The target is a DUF2312 domain-containing protein from Mesorhizobium.

Target sequence: MRLPAMSLQEDIGRVEQHIREIEQRIERQRAVITQAEENGLPTDGPSNFLWFLKETLSLSRDHLARLLADEFRARDS

Starting antibody Fv, with each chain numbered sequentially: VH: QVQLQESGPGLVKPSETLSLTCTVSGFSINGNLWHWVRQAPGKGLEWLGVIFNSDLENYNTPFTSRLTISVDTSKNQFSLKLSSVTAADTAVYYCARFQSLPFIHWGQGTLVTVSS VL: EIVLTQSPDFQSVTPKEKVTITCRASQSVSTNLHWYQQKPDQSPKLLIKHASTLQSGIPSRFSGSGSGTDFTLTINSLEAEDAATYYCQQSDRLPLTFGQGTKLEIK

Predicted complex (target, then binder):
Amino acid sequence: MRLPAMSLQEDIGRVEQHIREIEQRIERQRAVITQAEENGLPTDGPSNFLWFLKETLSLSRDHLARLLADEFRARDS
Amino acid sequence: QVQLQESGPGLVKPSETLSLTCTVSGFSINGNLWHWVRQAPGKGLEWLGVIFNSDLENYNTPFTSRLTISVDTSKNQFSLKLSSVTAADTAVYYCARFQSLPFIHWGQGTLVTVSS
Amino acid sequence: EIVLTQSPDFQSVTPKEKVTITCRASQSVSTNLHWYQQKPDQSPKLLIKHASTLQSGIPSRFSGSGSGTDFTLTINSLEAEDAATYYCQQSDRLPLTFGQGTKLEIK
Repeated sequence: MRLPAMSLQEDIGRVEQHIREIEQRIERQRAVITQAEENGLPTDGPSNFLWFLKETLSLSRDHLARLLADEFRARDS
Repeated sequence: QVQLQESGPGLVKPSETLSLTCTVSGFSINGNLWHWVRQAPGKGLEWLGVIFNSDLENYNTPFTSRLTISVDTSKNQFSLKLSSVTAADTAVYYCARFQSLPFIHWGQGTLVTVSS
Repeated sequence: EIVLTQSPDFQSVTPKEKVTITCRASQSVSTNLHWYQQKPDQSPKLLIKHASTLQSGIPSRFSGSGSGTDFTLTINSLEAEDAATYYCQQSDRLPLTFGQGTKLEIK
């Protein structure tokens, strides 16, 4: 689907906000893991979720990079 | 005890949308990673995607344009929609849980046939 | 994407023999490699998690080994109920991927 420039800008903004939210969740999850370690609790579950958040962040950053490349091409035309 | 059960139409026409629901009992859907995996008849297992809550989802590359996974927390369910299906989408579809342990909890699987 | 290649695709085996199935990953998956058993018309069942940890309730004749790219599932003294298809699966990174499967049959 080829969208008007304002739809592309909306997508960029949405992905940027999503990235910020994931980054905040990662920081909270690091604290969860630290607390579990300090209390002698199992950390395999929380660590797997941290892994998932990091994978999600990486994919979201790749998506943003593609959207920014599309924006640059649209502006050059 | 955790139980997962797939439900939905077993027959879908080509070009239409395949829609399945996984009902989770014995465990809250919030705070867990929920997956869809499929298996074409006589073939191997194919991971489709994962969702956490209602806002963090990842899809396998071939499905990114056609697949949506969603959660209904009030019904303790998550769902799969696969648009523009062809005969190649005929498979047994499994819902599964993977968070702290690999796939221990699987649904029974439901066969979806794509045929005119 | 990490491709998992199992070997062999098919094996016909005599009861009480030792069976070895291998899984090779196209890139390192550390120890994030898991093994499943699937019987006809059933969901897969987890056997081995994280390369070598036996899942609760799985008979001790099953064991796993390896790290990085080369992994092995071993059945010490095969029993008739072990006839099934076996899959390896990696969880090191997304997308999650499975090996193509190894079908074991009883002679």

Every structure and binding effect described here is a computational prediction rather than a measurement.

Q: VH N58 hydrogen-bonds to target T56 and rests against target L59, while VL S91 grazes target W51. How does binding shift, if at all, with VH N58->F plus VL S91->R?

A: It is predicted to shift downward, so the starting design remains the baseline. No reliable bound structure emerges. Phenylalanine cannot make asparagine's hydrogen bond, and arginine adds bulk and charge, so either could be responsible.

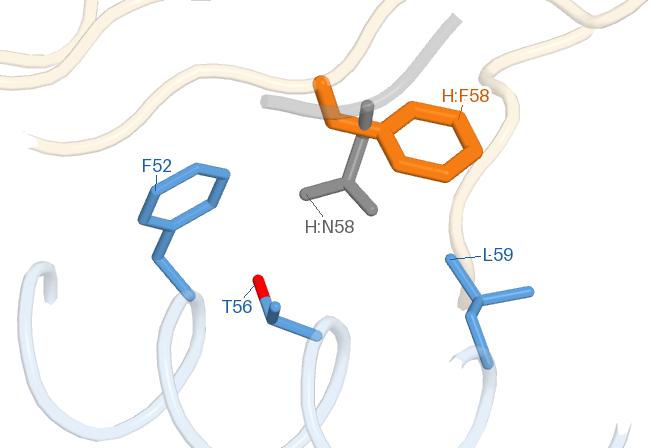
VH N58->F beside target F52, T56 and L59, with the old side chain gray, the new one orange and the target's residues blue. The close-ups each come from a single predicted structure, whose polar contacts are dashed; the text counts only contacts that most of the models share.

Q: VH F52 packs against target F49 and F52. Claim: the VH F52->Y mutant binds better than the baseline. Agree or disagree?

A: Disagree; predicted binding is about equal, and the baseline stands. Tyrosine touches the same two phenylalanines, which suggests that the ring does the work and the hydroxyl adds little.

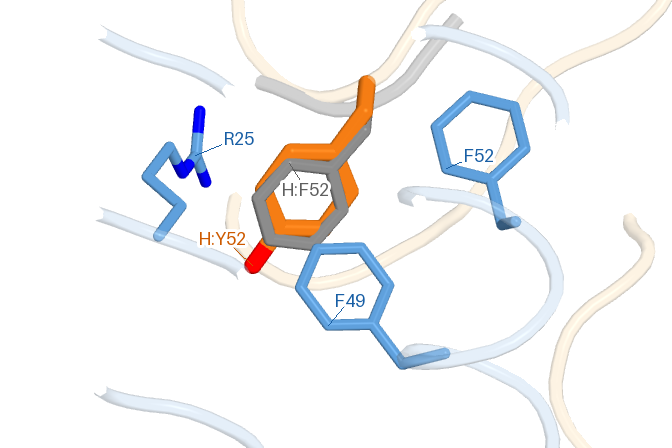
VH F52->Y beside target R25, F49 and F52.

Q: VH F52 meets target F49 and F52, whereas VH L101 has no consistent target contact. Would VH F52->V plus VH L101->K be a gain or a loss?

A: A predicted loss, with no dependable binding geometry. Valine may be too short to reach the target's rings, though the lysine's effect cannot be separated out.

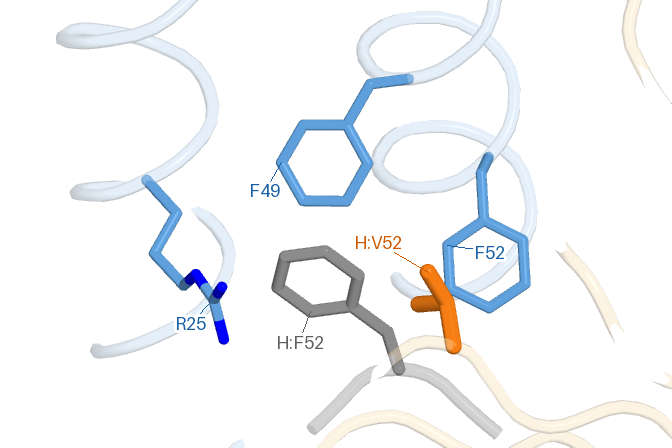
VH F52->V beside target R25, F49 and F52.

Q: VH Q99, in CDR-H3, makes a backbone hydrogen bond to target N48. Is VH Q99->Y worth synthesizing for tighter binding?

A: Likely yes: predicted binding improves, and this mutant becomes the baseline. Tyrosine keeps that bond, adds one to the backbone of target G45, and packs against target G45 and F49. VH S100 also gains contact with target D44. Glycine's lack of a side chain probably lets the ring lie close to the helix.

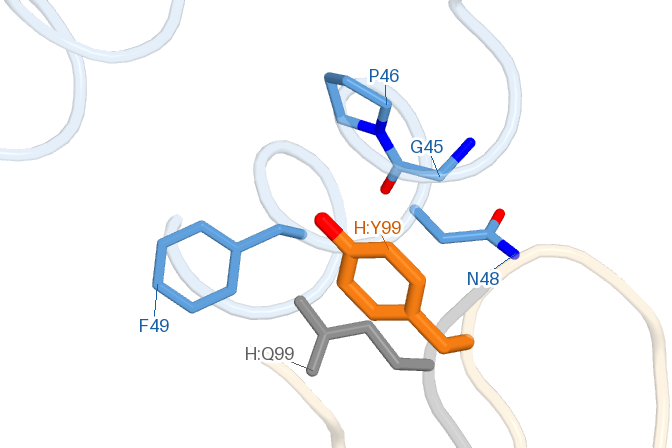
VH Q99->Y beside target G45, P46, N48 and F49.

Q: VH F52 touches target F49 and F52, and VH Y99 engages target G45, N48 and F49. Does VH F52->Q plus VH Y99->Q sacrifice binding strength?

A: Yes, a great deal of predicted strength is lost, and the mutant cannot be placed with confidence. It undoes the previous gain and removes another ring, plausibly leaving the target's aromatic patch poorly covered.

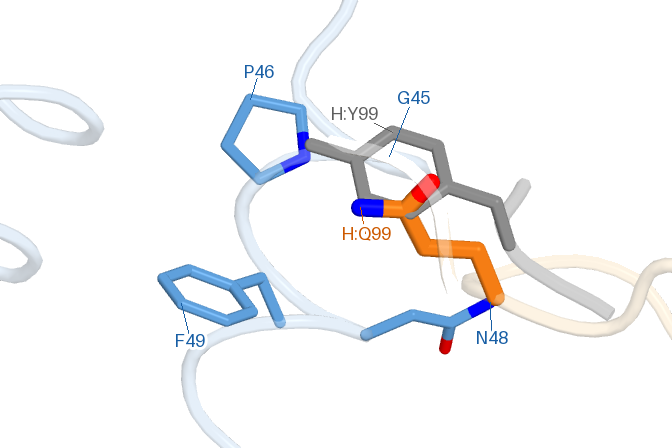
VH Y99->Q, overlaid on the baseline's pose, beside target G45, P46, N48 and F49.

Q: VH L56, in CDR-H2, lies against target R25 and F52, and VL S91 brushes target W51. After VH L56->V plus VL S91->N, does the antibody bind more or less avidly?

A: Far less avidly, the prediction says, and no clear complex forms. The shorter valine may lose leucine's packing, but the asparagine could also contribute.

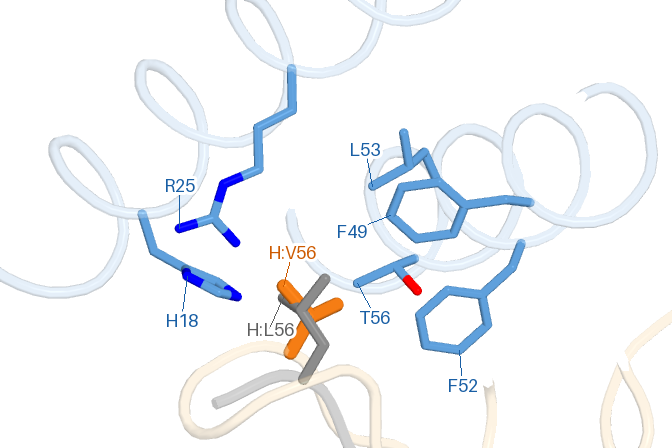
VH L56->V with target residues including R25, F49 and F52.

Q: VH F52 contacts target F49 and F52. With VH Y99 now in the baseline, how does binding shift, if at all, with VH F52->Y?

A: Predicted binding hardly shifts, and the mutation is not kept. Tyrosine again meets both target rings, so the two aromatics appear interchangeable here.

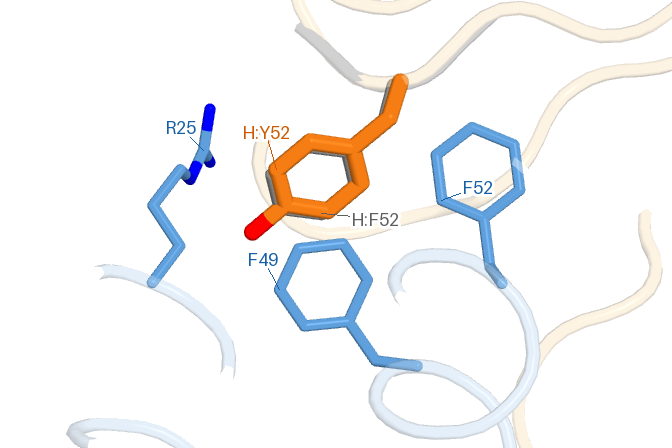
VH F52->Y near target R25, F49 and F52.

Q: VH L56 packs against target R25 and F52. Claim: the VH L56->M mutant binds better than the baseline. Agree or disagree?

A: Disagree; it is predicted to bind worse, and its contacts are uncertain. Methionine is also hydrophobic but is unbranched and more flexible, so leucine's shape probably matters.

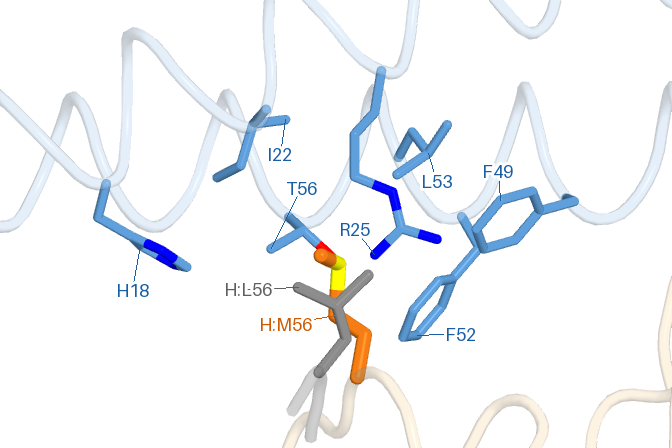
VH L56->M with target residues including I22, R25, F49 and F52.

Q: Would VH L56->G, replacing the same leucine against target R25 and F52, be a gain or a loss?

A: A large predicted loss, without a trustworthy bound structure. Glycine removes the side chain altogether, which likely forfeits the packing and may loosen the loop.

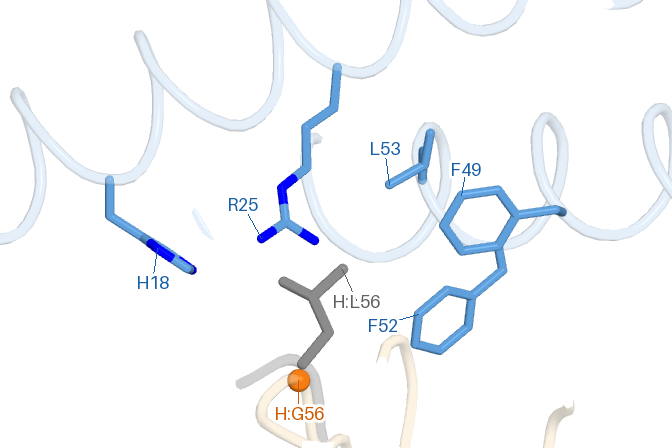
VH L56->G, overlaid on the baseline's pose, with target residues including R25, F49 and F52.

Q: VH F52 sets its ring against target F49 and F52. Is VH F52->L worth synthesizing for tighter binding?

A: No, it is expected to bind worse. Leucine still touches both residues, and VL L94 gains contact with target F52, so the contacts alone do not explain the drop. A flat ring may simply fit the target's rings better.

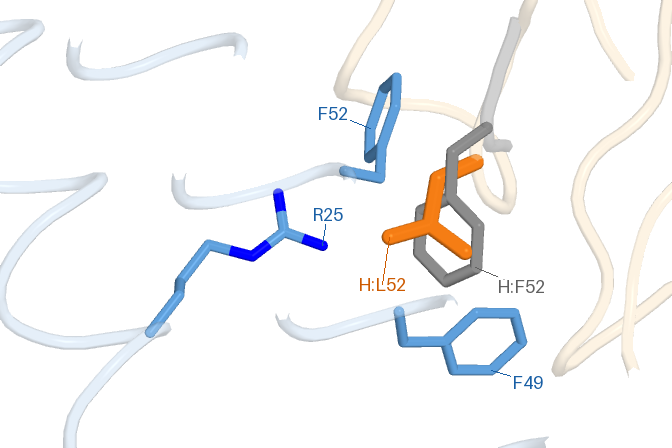
VH F52->L beside target R25, F49 and F52.

Q: VL S91, in CDR-L3, only just reaches target W51. Does VL S91->F sacrifice binding strength?

A: Yes, computed strength falls. Phenylalanine also only skims target W51. Meanwhile VH Y99 trades its packing against target F49 for target N48, and VH S100 loses target D44. The added bulk may displace the neighbouring CDR-H3.

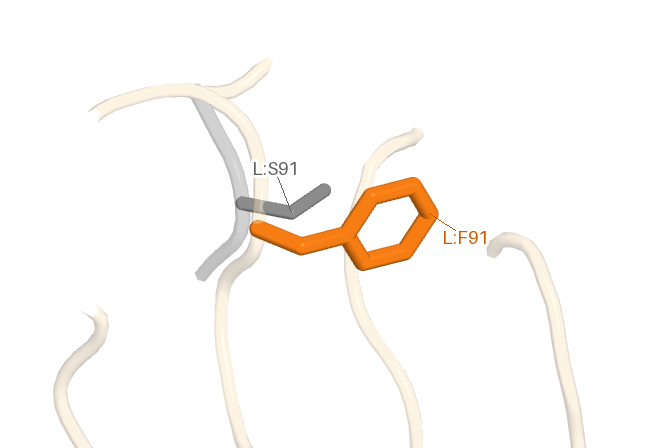
VL S91->F, with no target residue close enough to be drawn.

Q: VH Y99 covers target G45 and F49 and hydrogen-bonds with target G45 and N48. After VH Y99->A, does the antibody bind more or less avidly?

A: Less avidly, as modelled. Alanine keeps only a glancing contact with target N48. VH L56 picks up target F49, but that apparently cannot make up for the tyrosine's packing and hydrogen bonds.

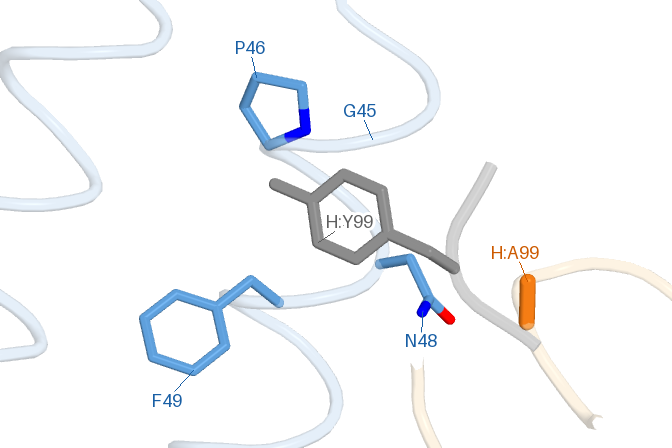
VH Y99->A beside target G45, P46, N48 and F49.

Q: VH F52 touches target F49 and F52, while VH F98, in CDR-H3, has no stable target contact. How does binding shift, if at all, with VH F52->Y plus VH F98->E?

A: It is predicted to shift upward, and both mutations enter the baseline. VH Y52 keeps the same partners, and VH E98 hydrogen-bonds to target N48. Packing is gained between VH N58 and target T56, VH S100 and target N48, and VH L101 and target W51. It is lost between VH Y99 and target F49, VH S100 and target D44, and VL L96 and target W51. Since VH F52->Y alone changes little, the likely contributor is the glutamate, whose carboxylate suits an asparagine amide, though it is never tested without the tyrosine.

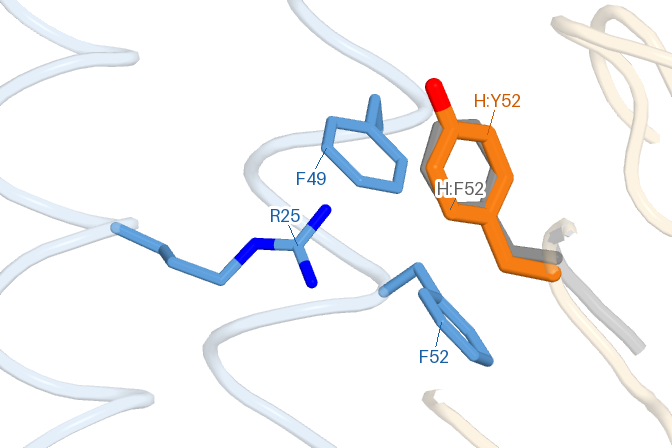
VH F52->Y with target R25, F49 and F52.

Q: VL L94 nestles among target W51, E55 and L59 and makes a backbone hydrogen bond to that glutamate. Claim: the VL L94->N mutant binds better than the baseline. Agree or disagree?

A: Disagree; predicted binding is far worse, with no convincing complex. Asparagine is close to leucine in size but polar, so this site probably needs a hydrophobic side chain.

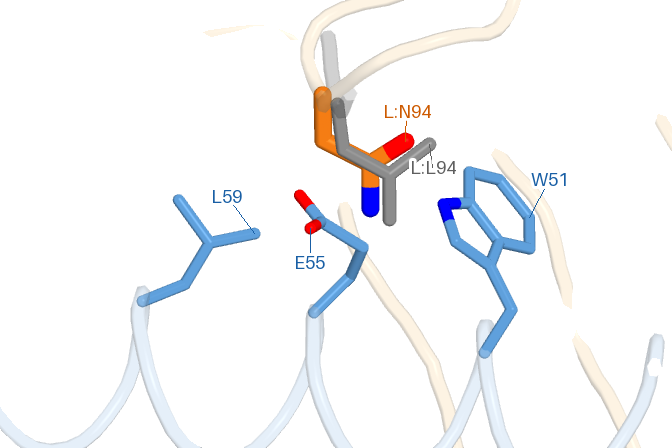
VL L94->N, overlaid on the baseline's pose, beside target W51, E55 and L59.

Q: VH L101, in CDR-H3, now leans on target W51. Would VH L101->P be a gain or a loss?

A: A predicted gain, and the proline joins the baseline. It packs against target N48 instead, while VH S100 stops packing against that residue and VH N58 stops packing against target T56. These contacts do not obviously explain the gain; proline may stiffen the loop in a shape suited to binding.

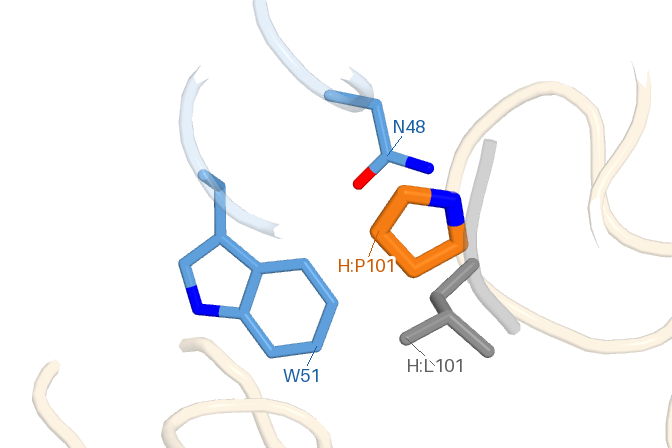
VH L101->P beside target N48 and W51.

Q: VH Y52 lies against target F49 and F52. Is VH Y52->R worth synthesizing for tighter binding?

A: No, it is expected to bind far worse, and its placement is unresolved. A flexible, charged side chain is probably a poor substitute for a ring on this hydrophobic patch.

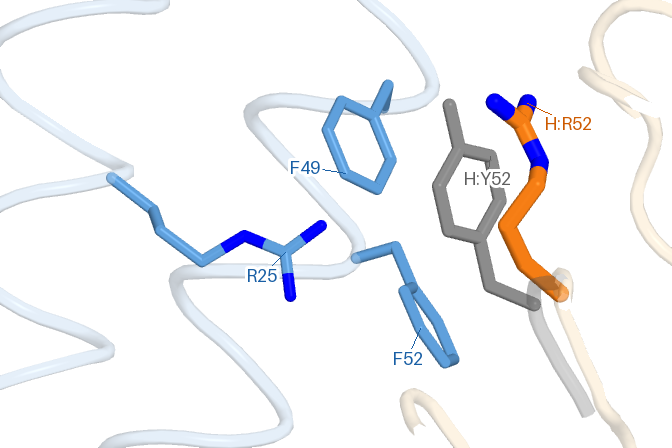
VH Y52->R, overlaid on the baseline's pose, beside target R25, F49 and F52.

The best design of the series carries VH F52->Y, F98->E, Q99->Y and L101->P. It is predicted to bind far better than the starting design, with moderate confidence in the modelled interface.

Its sequence: VH: QVQLQESGPGLVKPSETLSLTCTVSGFSINGNLWHWVRQAPGKGLEWLGVIYNSDLENYNTPFTSRLTISVDTSKNQFSLKLSSVTAADTAVYYCAREYSPPFIHWGQGTLVTVSS VL: EIVLTQSPDFQSVTPKEKVTITCRASQSVSTNLHWYQQKPDQSPKLLIKHASTLQSGIPSRFSGSGSGTDFTLTINSLEAEDAATYYCQQSDRLPLTFGQGTKLEIK

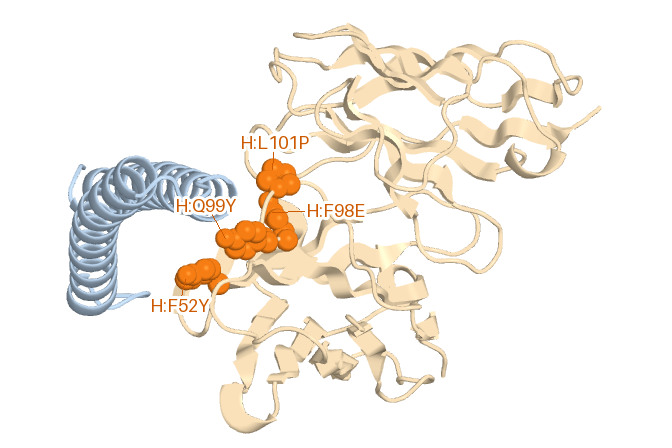
The whole final complex, with the target pale blue, the binder pale orange and the side chains that differ from the start as orange spheres.

Against this helical target, the predictions favor close hydrophobic packing over target F49 and F52. That means phenylalanine or tyrosine at VH 52 and leucine at VH 56, with VH L33 and V50 also touching target F52. Leucine is likewise favored at VL 94, against target W51, E55 and L59.

In CDR-H3, they favor a loop gathered around target G45 and N48, with a hydrogen-bonding glutamate at VH 98, tyrosine at VH 99 and proline at VH 101. The final model also has a salt bridge from VH D55 to target R25, and hydrogen bonds linking VH N58 to target T56, VH S100 to target D44 and the VL D92 backbone to target W51, though none of these is tested alone.

The predictions argue against giving up the ring at VH 52 or 99, shortening VH 56 or making it more flexible, making VL 94 polar, and enlarging the serine at VL 91.